The target was a copper-binding protein from a Betaproteobacteria bacterium.

Target sequence: MEMKGVGADKKSEAQSHKGIGTVKKIDPASGKVTIAHGPIATMKWPAMNMTFTVKDKALLGKFSQDKKVEFEFVEQGSDYLITSVK

Starting nanobody, numbered sequentially along the chain: QVQLQESGGGLVQPGGSLRLSCAASGSISKAYFWGWYRQDPGKGRELVALILKSGQEAYAGSVKGRFTISRDNAKNTVYLEMSSLKPEDTAVYYCNARLILRGSGTVTFWGQGTQVTVSS

The two are predicted to dock like this:
């Protein structure tokens, strides 16, 4: 069994980031939403298409194809988890 | 400890191509994020392309279709293939890797940067 980087390497504070973009794809089965977003300065991200994870099914239901959204997310390892949308 | 060393920058004419390499002197396979950033004159450092442990790639809109990020874990190397280069691509390009290290949490490593100059 390979040693996991668990325990002492977790930083529980995930900085929240805000984005604005247009929903390009929704995969309800996997909880993935692809958003063509504008620049996100706190991530040093330019405008690009990025796939985010939405774990909360009620939150996922607020996304629609081609809808412009304002969203918040946190970085958690290789996942970018959406925590709110309007 | 991971050290990143970029190579492949230089002077090129518009429409030209370059391949940037980022060699790691440690296990880059433990990284969950690999990225190329660039620093434009008068701006902060900005992401150009990323590749995640999951295999997801993403690109700045200004380079999508012209740049390709890839990695070769056997060689501990990340690449940026740049084609159809434009004067606005002129910048210092930095390689970046992010790892989760036991006892330290998330740790970010940067290369020293390599200059790309596209002269019109």
């Amino acid at each position: 069994m390979e040693m996991k980087g668990v325990g002492a390497d977790k930083k529980s504070e995930a900085q929240s980031h805000k984005g604005i973009g247009t929903v390009k794809k929704i995969d309800p089965a996997s909880g993935k939403v692809t958003i063509a977003h504008g620049p996100i300065a706190t991530m040093k991200w330019p405008a690009m298409n990025m796939t985010f994870t939405v774990k909360d099914k009620a939150l996922l239901g607020k996304f629609s194809q081609d809808k412009k959204v304002e969203f918040e997310f946190v970085e958690q390892g290789s996942d970018y988890l959406i925590t709110s949308v309007k | 400890q991971v050290q990143l060393q970029e190579s492949g920058g230089g002077l090129v004419q518009p429409g030209g191509s370059l391949r940037l390499s980022c060699a790691a002197s440690g296990s880059i396979s433990k990284a969950y994020f690999w990225g190329w950033y660039r620093q434009d004159p008068g701006k902060g450092r900005e992401l150009v392309a990323l590749i995640l442990k999951s295999g997801q790639e993403a690109y700045a809109g200004s380079v999508k279709g012209r740049f390709t990020i890839s990695r070769d874990n056997a060689k501990n190397t990340v690449y940026l293939e740049m084609s159809s280069l434009k004067p606005e691509d002129t910048a210092v390009y930095y390689c970046n890797a992010r790892l989760i290290l036991r006892g330290s949490g998330t740790v970010t490593f940067w290369g020293q940067g390599t200059q790309v100059t596209v002269s019109s």

All structures and effects reported here come from computational prediction, and none was measured.

The first variant combined L52V in CDR2 with L101Y in CDR3 and scored below the starting design. No reliable binding pose emerged. Binder L52 had rested against target Y80, while L101 had no consistent contact. Valine is shorter than leucine and may have fallen short of the aromatic ring, though the new tyrosine could also have been responsible.

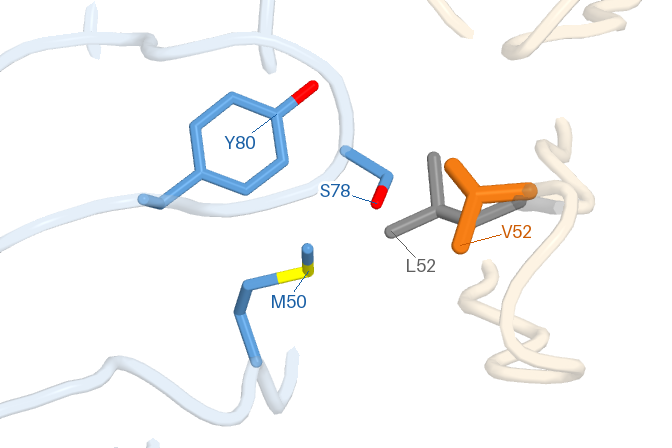
The binder's L52V mutation is overlaid on the earlier pose near target M50, S78 and Y80, with the old side chain in gray, the new one in orange and target residues in blue. Only one of the repeated predictions is pictured each time, with dashes for its possible hydrogen bonds; the discussion ignores those that don't recur across predictions.

Y59L in CDR2, paired with I100L in CDR3, left predicted binding about the same. The binder shifted, and position 59 went from grazing target A47 and M48 to grazing M48 and N49. L100 brushed target G77, where isoleucine had made no stable contact. Such marginal contacts probably mattered little, and the starting design remained the current lead.

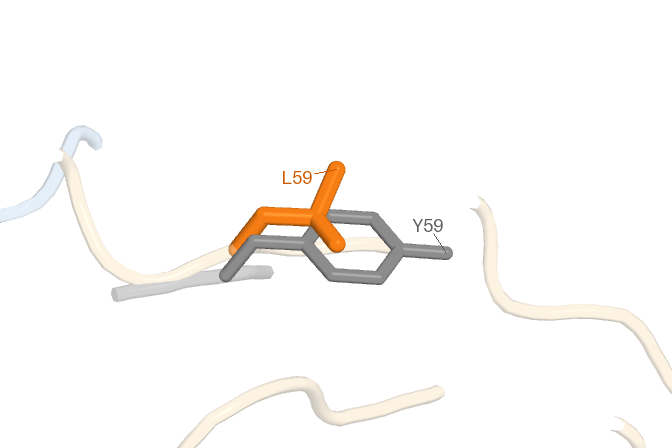
The binder's Y59L mutation is shown, with no target residue near enough to draw.

With K53S in CDR2 and T106R in CDR3, predicted affinity rose. Binder T106 had only skimmed target K11, but in an adjusted pose R106 lay against target E75 and hydrogen-bonded to its backbone. A long, positive side chain suits that acidic strand residue. S53 lightly touched target S78, whereas the lysine had no regular partner, and binder Y32 lost contact with target G77. The arginine seemed the likelier contributor, although neither mutation was tested alone. Both were carried into the current lead.

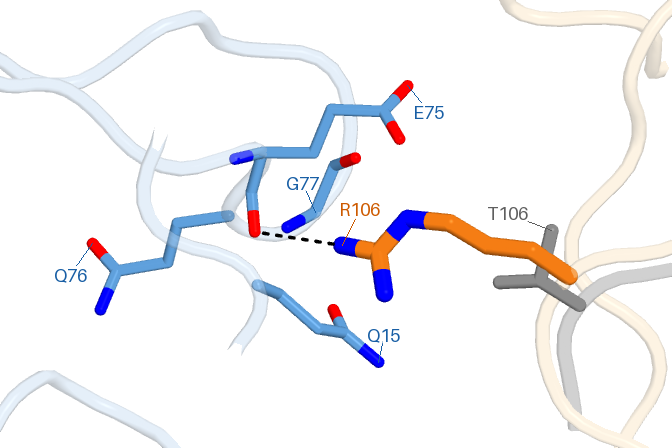
The binder's T106R mutation is shown with target Q15, E75, Q76 and G77.

A variant carrying F33P in CDR1 with S53N and A58M in CDR2 was strongly disfavored by the calculation. The model could not place it with confidence. In the lead, binder F33 and S53 had only grazed target Y80 and S78, respectively, and A58 had sat against target M48. Methionine may have been too large beside that strand, or proline may have distorted CDR1.

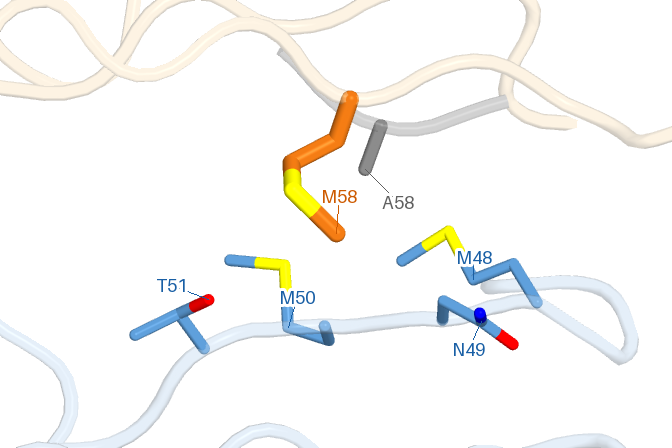
The binder's A58M mutation is shown beside target M48, N49, M50 and T51.

Y32N in CDR1 together with Q56N in CDR2 scored far below the current lead and gave no dependable pose. The lead's Y32 hydrogen-bonded to target E75 and leaned on S78, while its Q56 lay against target M50 and T51 and hydrogen-bonded to the T51 backbone. Both mutations shortened a contacting side chain, and asparagine has neither the reach nor the ring of tyrosine. Their separate effects could not be told apart.

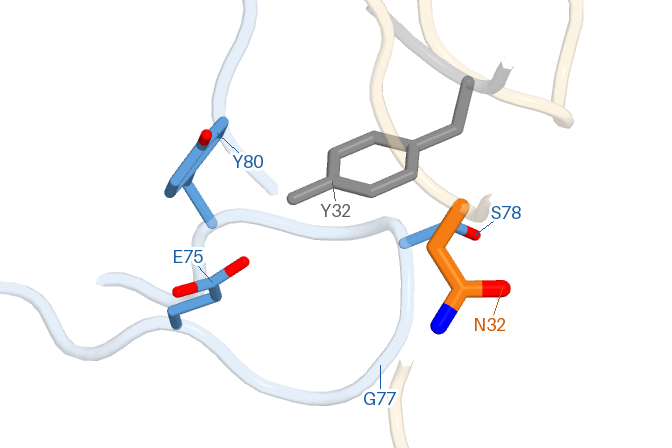
The binder's Y32N mutation is shown with target E75, G77, S78 and Y80.

Predicted binding was much weaker with L50K alone, in CDR2. Binder L50 had nestled against target W45, M48 and M50, a hydrophobic patch spanning a loop and the following strand. With lysine there, no convincing pose was found. Burying a charge among tryptophan and methionine side chains is costly, which probably explains the result.

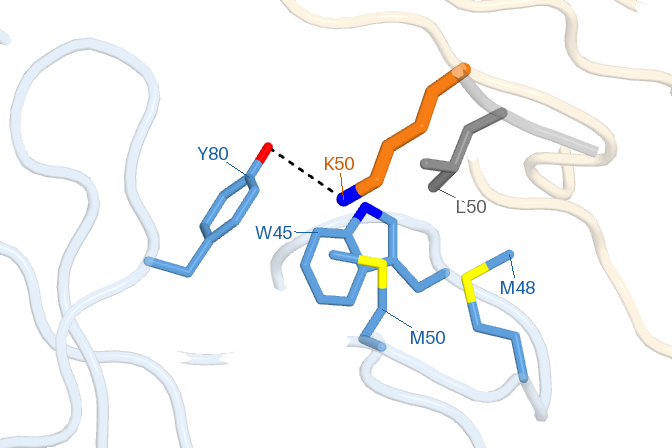
The binder's L50K mutation is shown with target W45, M48, M50 and Y80.

The next variant introduced Y32S in CDR1 and L52W and S53T in CDR2, and predicted affinity fell sharply. Its placement on the target was uncertain. Serine removed the binder tyrosine that had reached target E75 and S78, tryptophan added bulk where leucine had met target Y80, and threonine put a branch next to target S78. As with Y32N, loss of the tyrosine was a plausible but unisolated cause.

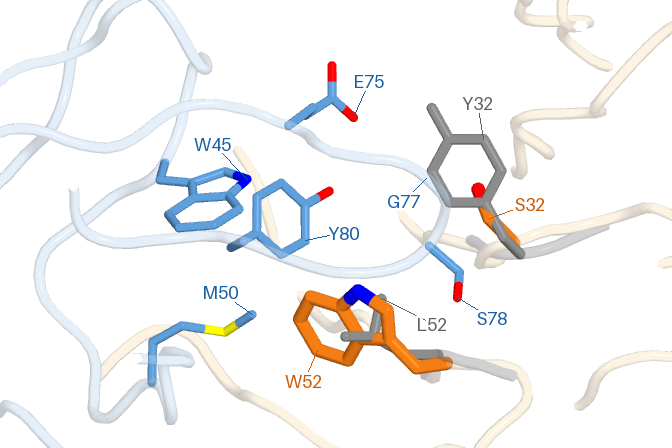
The binder's L52W and Y32S mutations are overlaid on the earlier pose with target W45, M50, E75, G77, S78 and Y80.

The calculation disfavored the CDR2 pair L50A and L52W. Binder W52 contacted target M50 and Y80 and hydrogen-bonded to Y80, but A50 no longer held the W45, M48 and M50 patch. The pose moved, costing the hydrogen bond from binder Y32 to target E75 and the contacts of binder L47 and Q56 with target P46 and T51, respectively. The larger ring apparently could not make up for these losses. Like L50K, this suggested that the patch needs a sizeable nonpolar partner.

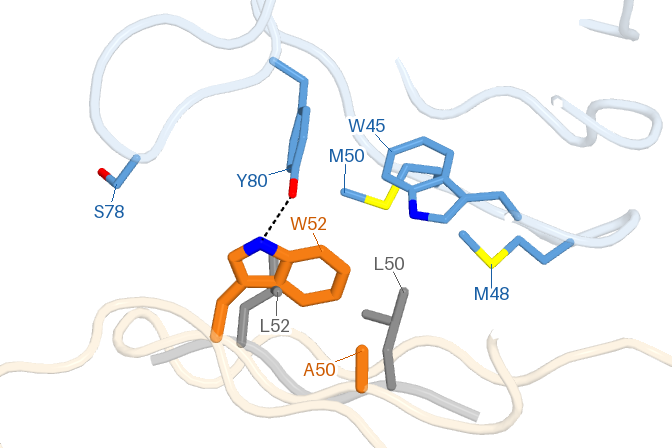
The binder's L52W and L50A mutations are shown with target W45, M48, M50, S78 and Y80.

On its own, S53G in CDR2 weakened predicted binding. Glycine skimmed target S78 much as serine had, so the local contact did not explain the outcome. Elsewhere, binder L52 gained contact with target M50, while binder Y32 lost its hydrogen bond to target E75 and binder I100 left target G77. A more flexible CDR2 may have unsettled the neighboring loops.

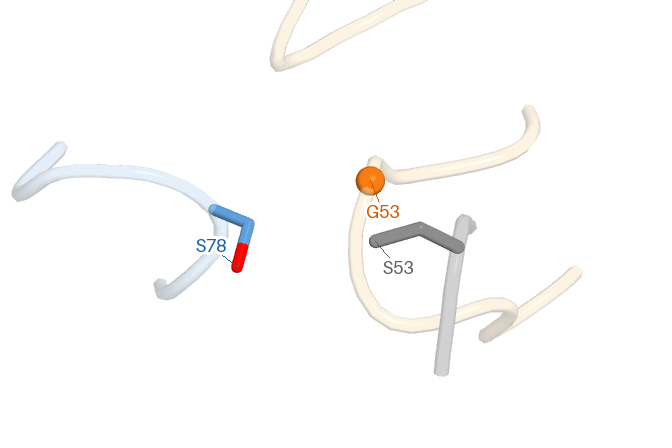
The binder's S53G mutation is shown next to target S78.

Y32F, S53Y and R106S, one in each CDR, together scored well below the current lead by a large margin. No trustworthy pose was obtained. Phenylalanine lacks the hydroxyl through which binder Y32 had bonded to target E75, and serine lacks the length and charge that R106 had brought to the same residue. Tyrosine at 53 also put a large ring near target S78. Removing both E75 partners at once may have been especially costly.

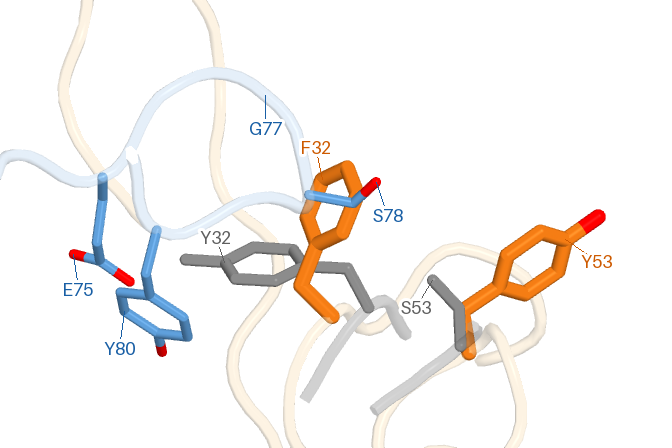
The binder's Y32F and S53Y mutations are overlaid on the earlier pose with target E75, G77, S78 and Y80.

Predicted affinity dropped steeply for the adjacent CDR2 mutations A58M and Y59R. Binder A58 had contacted target M48, and Y59 had brushed A47 and M48, but the variant had no well-defined pose. Both variants containing A58M had now fared badly, consistent with limited room beside the target strand, although each carried other mutations.

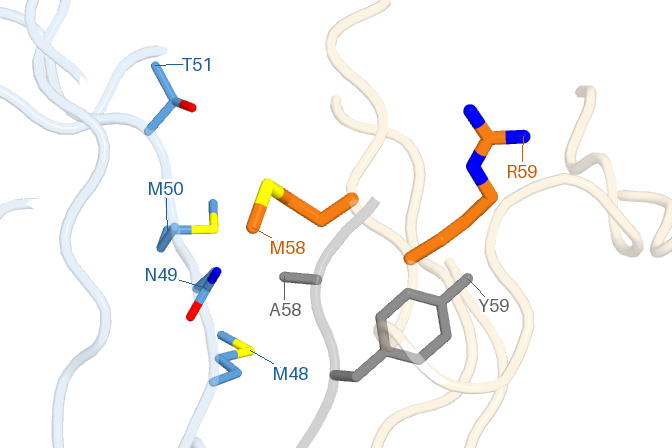
The binder's A58M and Y59R mutations are shown with target M48, N49, M50 and T51.

The single CDR3 mutation I100Y was disfavored by the calculation. In the current lead, I100 rested on target G77, whereas tyrosine found no lasting contact. The hydrogen bond from binder Y32 to target E75 disappeared, as did a backbone hydrogen bond between binder framework residue L47 and target K44. The ring may have been awkward to accommodate near the target loop, disturbing contacts farther away.

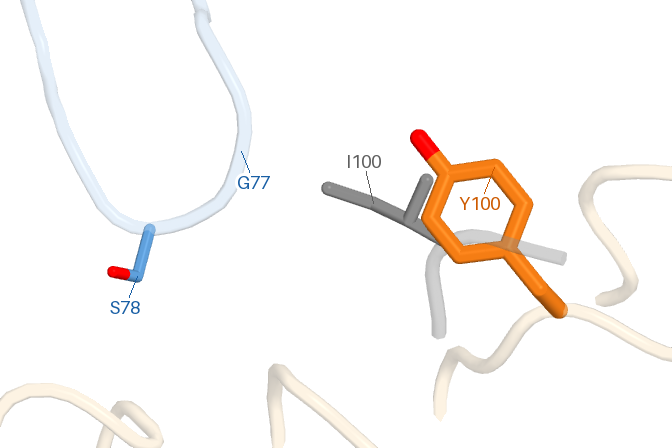
The binder's I100Y mutation is shown near target G77 and S78.

Combining Q56N and A58G in CDR2 with I100L in CDR3 made predicted binding much stronger. The binder settled into a different pose. Where Q56 had contacted target M50 and T51, N56 hydrogen-bonded to target K32, T53 and D79 and lay against K32 and T51. G58 gave up alanine's packing against target M48 and only grazed M48 to M50, but its neighbors E57 and Y59 formed backbone hydrogen bonds with target T51 and N49, respectively. Binder S53 also gained a hydrogen bond to target S78.

Smaller side chains plausibly let CDR2 approach the target strand and pair with it as in a β-sheet. The gain came despite the loss of contacts from binder positions 32, 46, 47 and 100 to target E75, P46, K44 and G77, in that order. Q56N had earlier fared badly alongside Y32N, so its company evidently mattered, and no single mutation could be credited. All three entered the current lead.

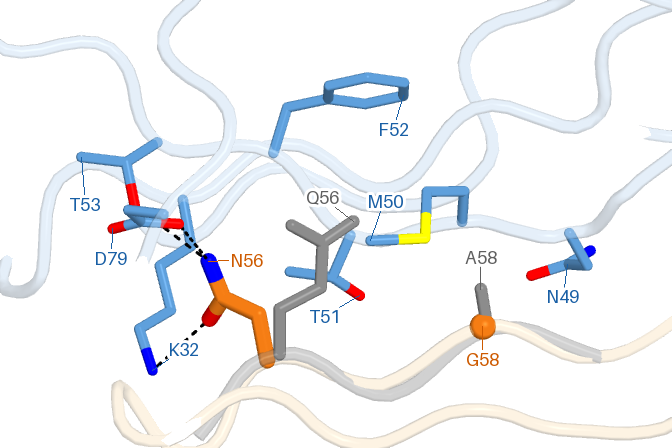
The binder's Q56N and A58G mutations are shown with target K32, N49, M50, T51, F52, T53 and D79, with the old binder overlaid on the new pose.

A variant with F33V in CDR1, L52G in CDR2 and G105M in CDR3 scored far below this lead. Binder L52 had rested on target D79 and Y80, and glycine lost both contacts. V33 grazed target Y80 as phenylalanine had, and position 105 traded a faint contact with target D9 for packing against K4. As the pose shifted, binder N56 lost its packing with target K32 and its hydrogen bond to D79. New hydrogen bonds from binder S54 to target S78 and from N56 to the T51 backbone did not compensate. The gap left by the leucine was a likely contributor.

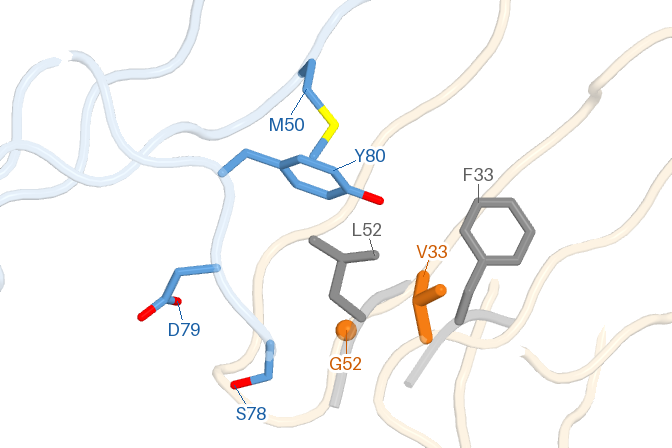
The binder's L52G and F33V mutations are shown with target M50, S78, D79 and Y80.

R106Y in CDR3 lowered predicted affinity. In the current lead, R106 formed a salt bridge with target E75, whereas the neutral tyrosine only brushed target G7 and A8. Binder L50 gained contact with target Y80, and binder N56 exchanged packing against target K32 for a hydrogen bond to the T51 backbone. This single mutation supported the idea that the charge pairing with E75 was valuable.

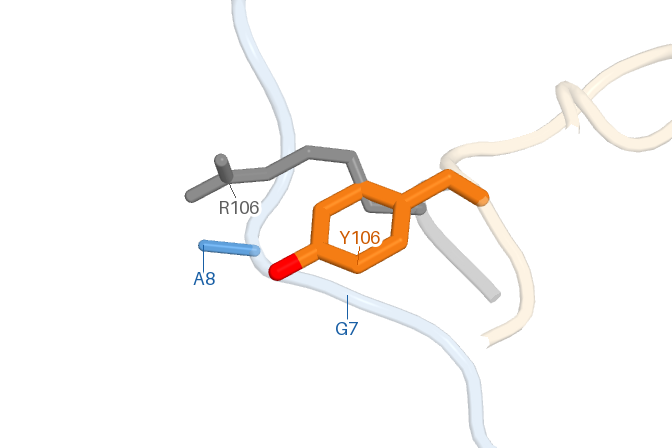
The binder's R106Y mutation is shown with target G7 and A8, with the old binder overlaid on the new pose.

F33Q in CDR1 was favored by the calculation. Phenylalanine had made only glancing contact with target Y80, but glutamine hydrogen-bonded to it. Binder R106 also gained packing against target E75 and a hydrogen bond to the G77 backbone. A flexible amide seemed to suit the polar side of the tyrosine better than a nonpolar ring did, and the mutation was kept.

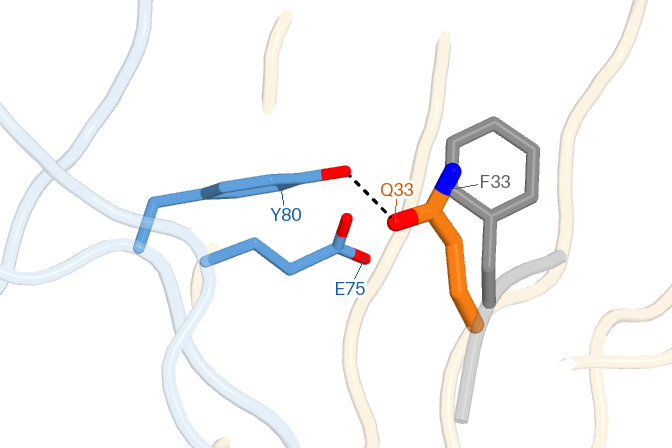
The binder's F33Q mutation is shown with target E75 and Y80.

That variant was the best overall. It carried F33Q, K53S, Q56N, A58G, I100L and T106R, scored far above the starting design and had a confidently predicted interface.

Final sequence: QVQLQESGGGLVQPGGSLRLSCAASGSISKAYQWGWYRQDPGKGRELVALILSSGNEGYAGSVKGRFTISRDNAKNTVYLEMSSLKPEDTAVYYCNARLLLRGSGRVTFWGQGTQVTVSS

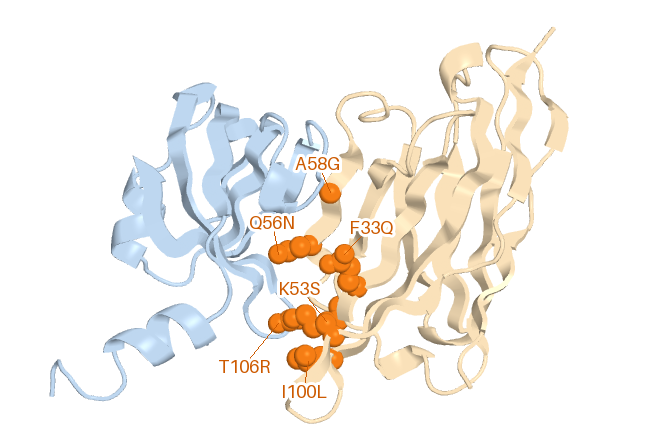
The final complex is shown with the target in pale blue, the binder in pale orange and side chains that differ from the start as orange spheres.

The predictions favored a binder that covered the target's W45, M48 and M50 patch with nonpolar side chains, here L47 and L50, and set L52 against target Y80. They also favored backbone pairing, with binder E57, Y59 and G61 bonded to target T51, N49 and A47. That arrangement appeared with glycine at binder position 58 and asparagine at 56, whose short amide reached target K32, T53 and D79. Around target E75, the preferred partners were positive or hydrogen-bonding: binder R98 and R106 formed salt bridges, and Y32 added a hydrogen bond. Nearby, glutamine at 33 served target Y80 better than phenylalanine.

Single mutations argued against lysine at binder position 50, glycine at 53 and tyrosine at 100 or 106. Alanine at 50, methionine at 58 and every replacement of Y32 or L52 also occurred only in disfavored variants, but always with other mutations, so the case for avoiding them was less certain.